# Editing a nanobody against a bacterial toxin

The target is a bacterial toxin, or possibly one domain of it: MAIEFTDSAGKHGFTREDAIHAMQTPEVFTPHFDHSRTSGPDVAAWVGPARGGRTIEVFATLVPPDTVTVFHCMDVRATTIAKLNGERA

The starting nanobody, numbered sequentially along its chain: EVQLVESGGGLVQPGGSLRLSCAASGFTVGYYYTSWVRQAPGKGLEWIGRILVYGITNYNPSLQSLVTISRDNSKNTLYLQMNSLRAEDTATYYCARRGIGSSEYAYWGQGTTVTVSS

Predicted structure:
């Protein structure tokens, strides 16, 4: 499995290692967090600890056969928590 | 709607074994952090163990040799296997899912009762 980390994924000060740590020990993982507005792959989400212990959200696209492209990594947001808990706007 | 339903409780003799089930609906059980917890009559809640995303398990050290948690994703169901049961294992057994970003269990089943008695 190849994990790619875009420039945008790093803009909130978390590293590739932070994202990988959360992806290895998540509170939640879903491959169907959000679906593409086009026919592209769904957005997968992890919520879990960064290496310093802060709870972060990690969003990626899962590209067959085994590439994970992380495009978003930041402190977990209340809106993300609500969506993952099944709460509706 | 998130729901958890425990089953499989009943009367069992000391030294016996029992397998409890927790059927989940409204979420995929394999994607979420889910635990087994029990409450003996007149006692507080006692954490038994959990199954993490990706199938890794952690147990209460005092119960580790007696219990096994497993998951069947095709049935969206968690299991608690209990062995060498003693009278002190008499309790109501719950499965519970944490609210994400919280240390608190937000989603509980109604529980299933296990009685260990001759």

Every structure here, and every gain, loss or tie, is computed rather than measured.

## Mutant 1: Tyr31Met

In summary, Tyr31Met is a predicted setback against the starting design, our first running best. In the binder's CDR1 loop, Tyr31 makes a backbone-to-backbone hydrogen bond with target Phe29 and lies against target Phe29, Thr30 and Pro31. The mutant cannot be placed reliably on the target, but flexible methionine probably covers this stretch less well than a flat ring.

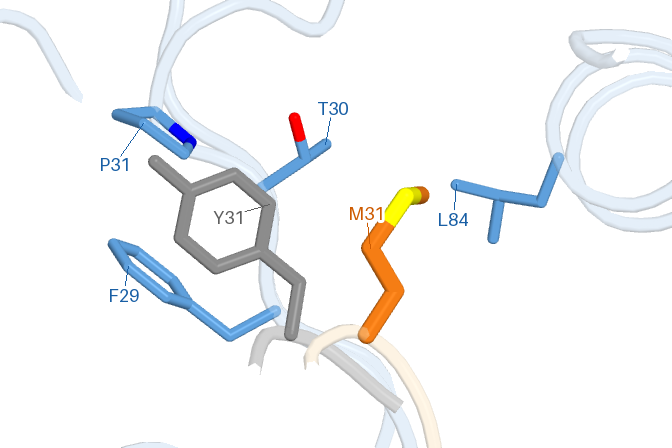
Tyr31Met beside target Phe29, Thr30 and Pro31, with the old side chain gray, the new one orange and target residues blue. Each close-up shows one of several predicted models, with close polar atoms joined by dashes; the description keeps to bonds found in a majority of the models.

## Mutant 2: Val53Ala/Ile100Leu/Gly101Leu

On this prediction, Val53Ala/Ile100Leu/Gly101Leu would weaken binding. Val53 in CDR2 rests on target Pro26, Val28 and Phe29. In CDR3, Ile100 meets target Val28, Val47, Leu84 and Asn85, while the Gly101 backbone hydrogen-bonds to target Glu27. Reshaping these hydrophobic contacts may spoil the fit, but the new pose is uncertain and no edit can be singled out.

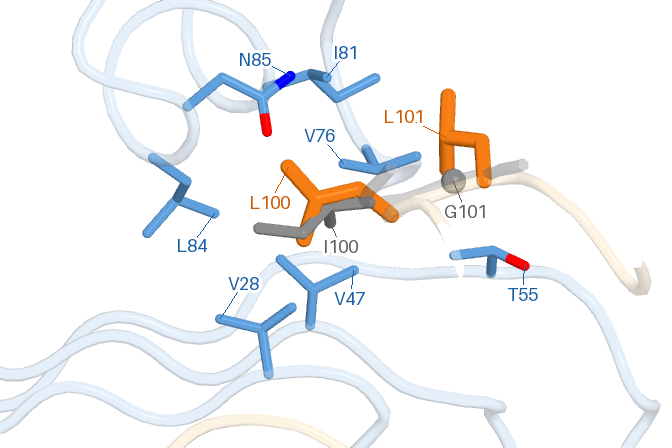
Ile100Leu and Gly101Leu near target Val28, Val47, Ile81 and Leu84.

## Mutant 3: Tyr54Val

Tyr54Val is predicted to make the binder less potent at binding than the running best. Tyr54 in CDR2 sits against target Pro26 and hydrogen-bonds to target Trp46 and the Met23 backbone. No dependable pose emerges, though valine has neither the reach nor the hydroxyl of tyrosine, a likely reason for the loss.

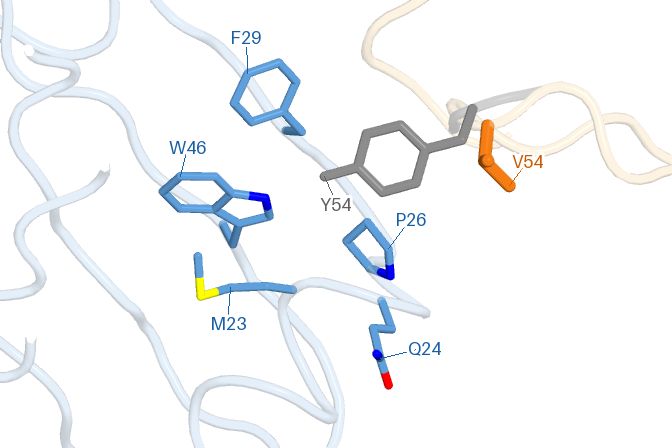
Tyr54Val, overlaid on the earlier pose, near target Met23, Pro26 and Trp46.

## Mutant 4: Tyr31Trp/Arg97Leu/Arg98His

Carrying Tyr31Trp/Arg97Leu/Arg98His, the modelled complex appears less stable than the running best. In CDR3, Arg97 hydrogen-bonds to target Asn85 and Arg98 forms a salt bridge with target Glu27. Nonpolar leucine and short, mostly neutral histidine seem poor substitutes. With three edits and an unresolved pose, however, the tryptophan's own effect cannot be read.

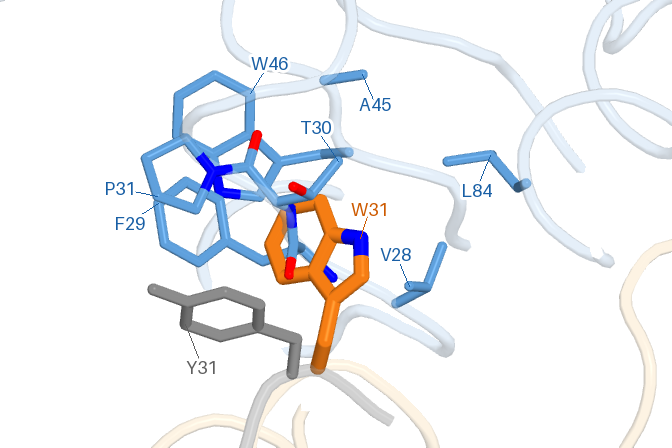
Tyr31Trp, overlaid on the earlier pose, near target Phe29, Thr30 and Pro31.

## Mutant 5: Gly101Ala

The predicted grip of the Gly101Ala mutant neither tightens nor loosens appreciably, so the running best stays. Binder Gly101 bonds to target Glu27 through its backbone, which alanine could also do, although the mutant's placement is too uncertain to confirm this.

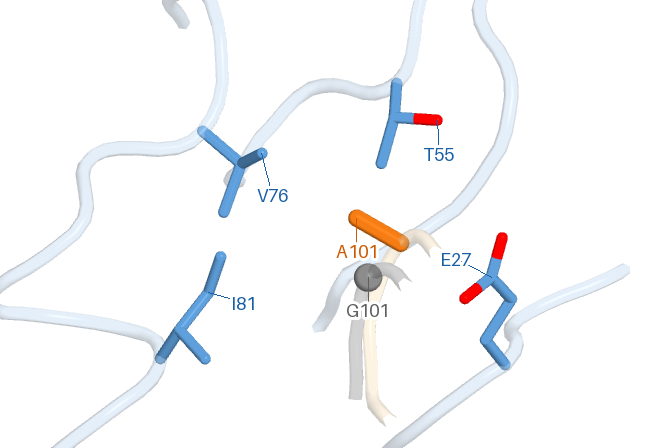
Gly101Ala near target Glu27, Thr55 and Ile81.

## Mutant 6: Arg97Thr

Arg97Thr amounts to a computed setback. Threonine is polar but probably too short to reproduce the hydrogen bond from binder Arg97 to target Asn85. There is no trustworthy pose against which to check that idea.

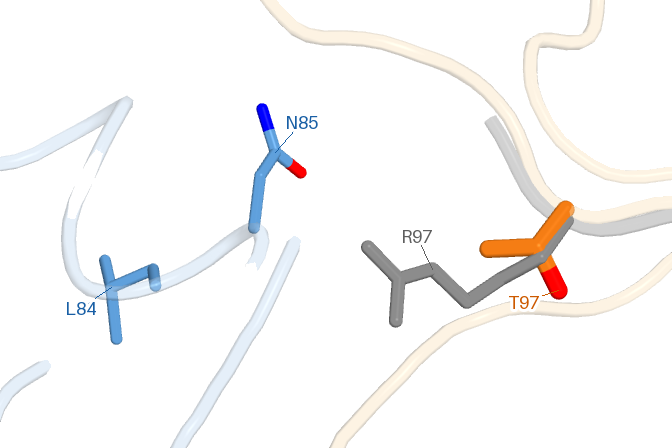
Arg97Thr, overlaid on the earlier pose, near target Leu84 and Asn85.

## Mutant 7: Gly101Val

On this prediction, Gly101Val would leave binding about the same, and it is not kept. Binder Val101 retains the backbone hydrogen bond to target Glu27 and adds packing against target Thr55 and Ile81. There seems to be room for a small side chain here, but no reward for filling it.

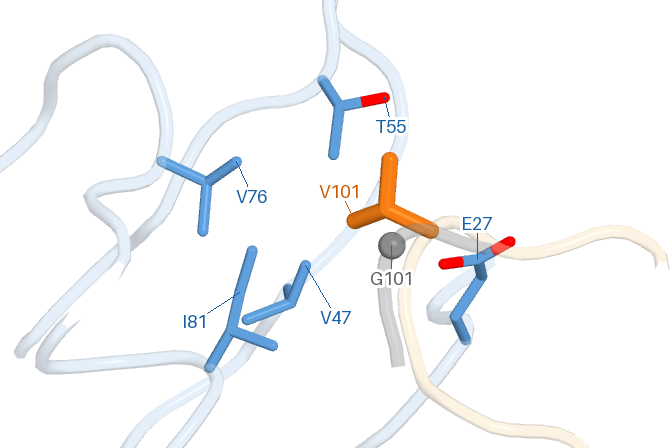
Gly101Val near target Glu27, Thr55 and Ile81.

## Mutant 8: Tyr31Ile

Tyr31Ile is expected to render the nanobody a less potent binder than the running best. As with methionine, the pose is unsettled. Two nonaromatic replacements now suggest that hydrophobicity alone is not enough along target Phe29, Thr30 and Pro31.

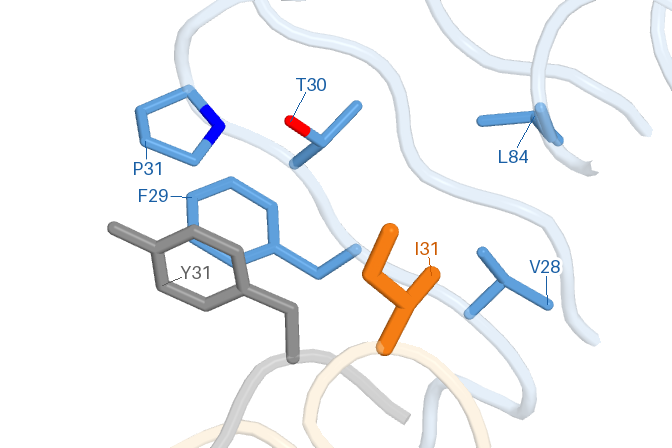
Tyr31Ile beside target Phe29, Thr30 and Pro31.

## Mutant 9: Gly26Asn/Tyr31Trp/Tyr32Phe

With Gly26Asn/Tyr31Trp/Tyr32Phe, the modelled complex appears more stable, and this CDR1 mutant becomes the running best. Binder Trp31 keeps the backbone bond to target Phe29 and the packing on Phe29 and Thr30, giving up Pro31 but gaining a hydrogen bond to Thr30. Binder Phe32 still meets target Val28 and, lacking tyrosine's hydroxyl, trades a hydrogen bond to the target Leu84 backbone for packing against that residue.

Binder Asn26 just grazes target Asn85 and Gly86, where glycine had no lasting contact. Target Asn85 also switches packing partner from binder Ile100 to framework Val2. The gain belongs to the three edits as a group.

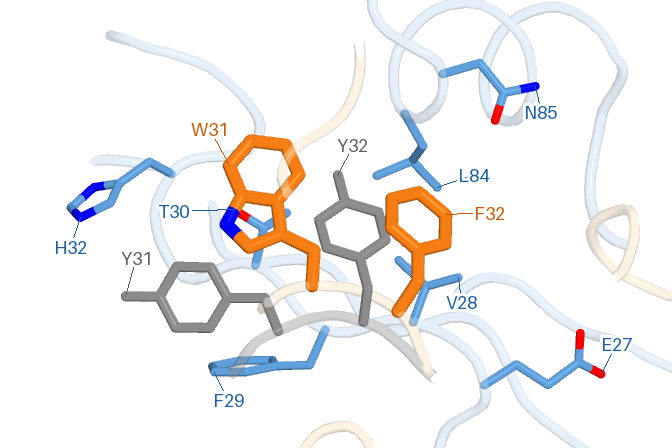
Tyr31Trp and Tyr32Phe near target Val28, Phe29, Thr30 and Leu84.

## Mutant 10: Phe27Tyr

The computed grip of the Phe27Tyr mutant loosens, so the edit is dropped. Phe27 in CDR1 only brushes target Leu84 and Asn85, and tyrosine makes no consistent contact. So small a difference does not readily explain the result.

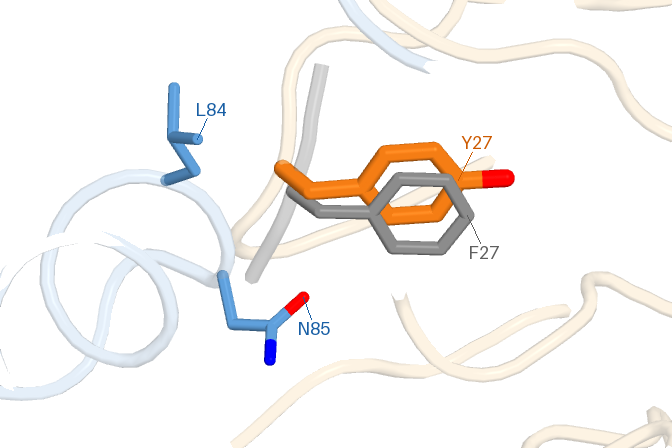
Phe27Tyr near target Leu84 and Asn85.

## Mutant 11: Tyr33Glu

In summary, Tyr33Glu is a large predicted improvement, and it joins the running best. Tyr33 in CDR1 lies against target Glu27, whereas the new glutamate hardly reaches it. Meanwhile, binder Val53 gains contact with target Glu27, and binder Tyr54 with target Gln24.

Placing one acid near another would normally look unfavorable. Removing the bulky ring may let CDR2 settle closer, but the contacts do not fully explain so large a gain.

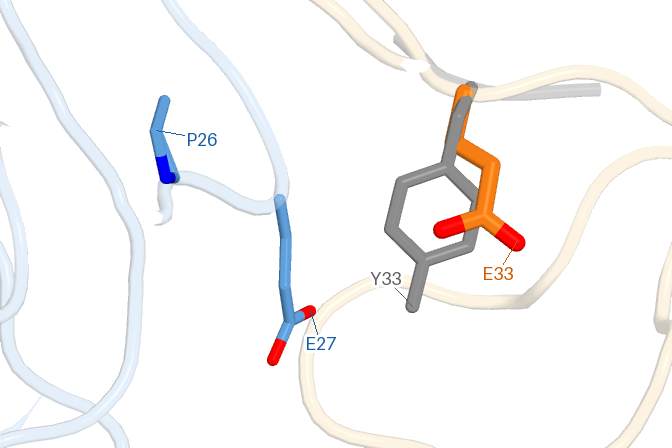
Tyr33Glu near target Pro26 and Glu27.

## Mutant 12: Asn26Gly/Ile100Val/Gly101Leu

On this prediction, Asn26Gly/Ile100Val/Gly101Leu would make binding far weaker. In the running best, Ile100 covers a hydrophobic patch of target Val28, Val47, Ile81 and Leu84. Valine may fill it less well, leucine may crowd the neighboring site, and glycine removes the lightly contacting Asn26 side chain. Without a reliable pose or separate edits, these remain possibilities.

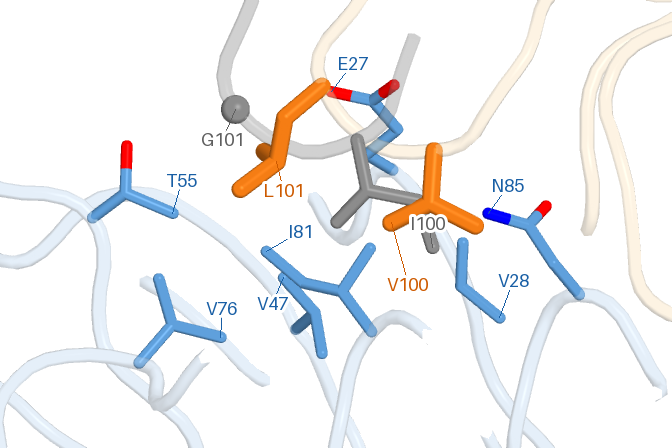
Ile100Val and Gly101Leu near target Glu27, Val28, Val47 and Ile81.

## Mutant 13: Trp31Tyr

Trp31Tyr is predicted to leave the binder less potent at binding than the running best. Tyrosine keeps the backbone bond to target Phe29 and the packing on Phe29 and Thr30, even regaining Pro31, while binder Val53 loses target Glu27. This reversion isolates position 31: tryptophan is preferred in this background, perhaps for its broader ring, and it stays.

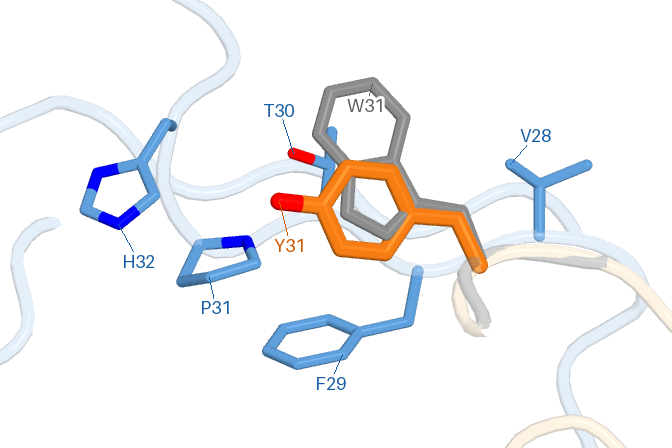
Trp31Tyr beside target Phe29, Thr30 and Pro31.

## Mutant 14: Tyr54Thr

Carrying Tyr54Thr, the modelled complex appears far less stable than the running best. Binder Tyr54 lies against target Gln24, Pro26 and Phe29 and hydrogen-bonds to target Met23 and Trp46. Threonine holds none of these contacts, and binder Val53 loses target Glu27. A hydroxyl on a short side chain apparently cannot stand in for one on a ring.

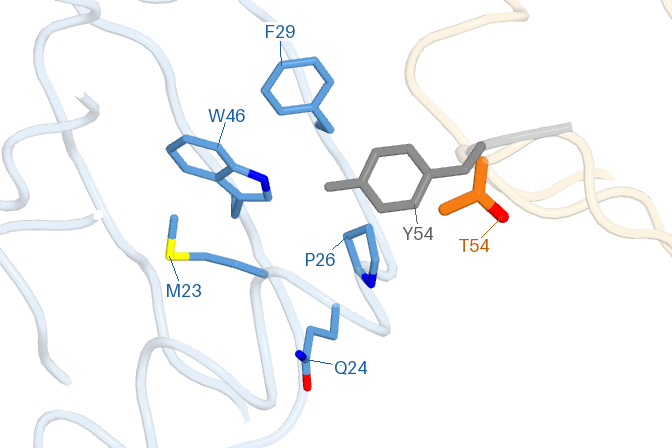
Tyr54Thr near target Met23, Gln24, Pro26, Phe29 and Trp46.

## Mutant 15: Asn26Gly/Trp31Tyr/Ile100Val

The predicted grip of the Asn26Gly/Trp31Tyr/Ile100Val mutant loosens sharply. Binder position 26 loses its faint contact, Tyr31 regains target Pro31, and Val100 keeps the hydrophobic patch while adding target Asn85. Binder Val53 and Tyr54, however, both lose target Phe29, which may matter more.

The drop exceeds that of Trp31Tyr alone. Asn26Gly and Ile100Val also occur in mutant 12, so suspicion falls on that pair without separating them.

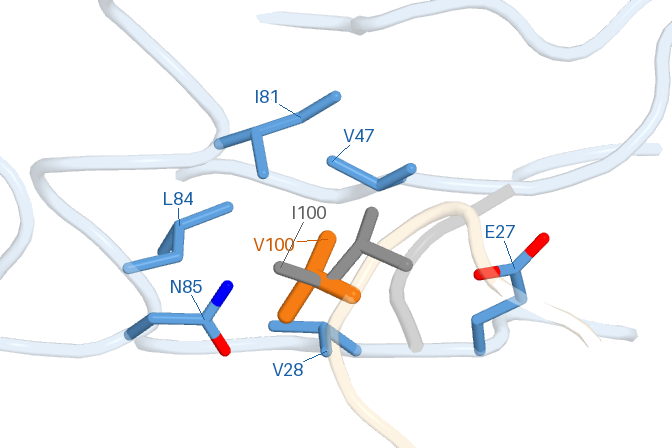
Ile100Val near target Val28, Val47, Ile81, Leu84 and Asn85.

## Mutant 16: Phe27Arg/Tyr54Arg/Arg98Lys

Phe27Arg/Tyr54Arg/Arg98Lys adds up to a large computed setback. Binder Phe27 has no persistent contact in the running best, whereas Arg27 hydrogen-bonds to the backbones of target Lys83 and Leu84 and meets Asn85. Binder Arg54 keeps target Gln24 and Pro26 but loses Phe29 and both hydrogen bonds.

Binder Lys98, though still positive, loses the salt bridge to target Glu27. Binder Phe32 and Val53 also part from target Leu84 and Glu27, respectively. Together these losses seem to outweigh the new bonds.

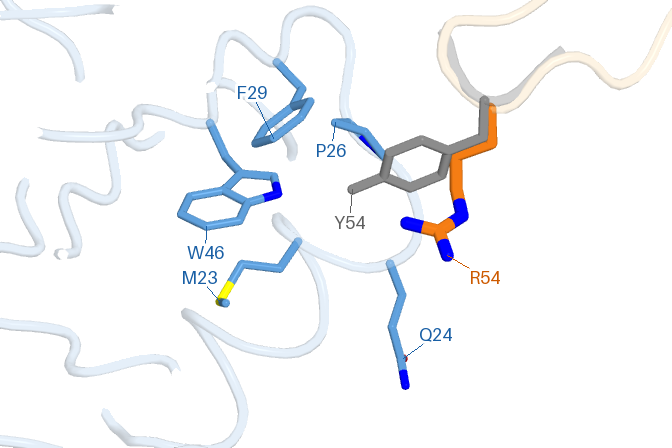
Tyr54Arg near target Met23, Gln24, Pro26, Phe29 and Trp46.

## What the target wants from a binder

The best design overall is mutant 11, carrying Gly26Asn/Tyr31Trp/Tyr32Phe/Tyr33Glu: EVQLVESGGGLVQPGGSLRLSCAASNFTVGWFETSWVRQAPGKGLEWIGRILVYGITNYNPSLQSLVTISRDNSKNTLYLQMNSLRAEDTATYYCARRGIGSSEYAYWGQGTTVTVSS

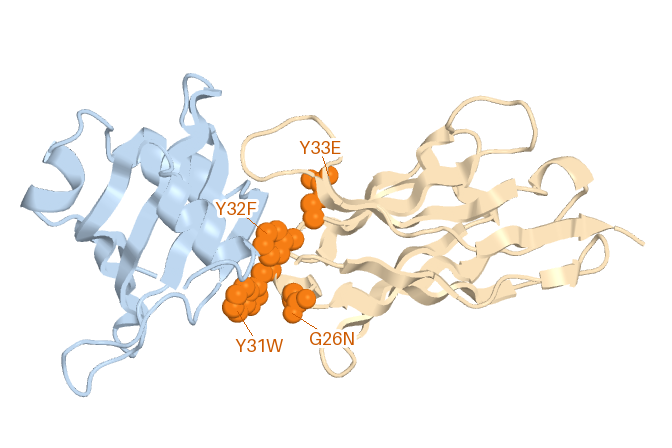
The final complex, with the target pale blue, the binder pale orange and the side chains that differ from the start as orange spheres.

This design is predicted to bind far better than the start, with moderate confidence in its modelled interface.

The predictions favor aromatic side chains around target Pro26 to Thr30. Binder position 31 does best with tryptophan, and position 54 with tyrosine, which offers both packing and hydrogen bonds. Binder Val53, Phe32 and Ile100 supply hydrophobic contact around target Val28, although none is tested alone. The predictions also favor keeping long arginines at binder positions 97 and 98 for target Asn85 and Glu27, with the more direct evidence for Arg97.

Glutamate is strongly preferred to tyrosine at binder position 33, Asn26 is retained with its own contribution unresolved, and position 101 accepts glycine, alanine or valine. The predictions argue against methionine or isoleucine at 31, short side chains at 54 or 97, tyrosine at 27, and combinations that trim Ile100 while removing Asn26.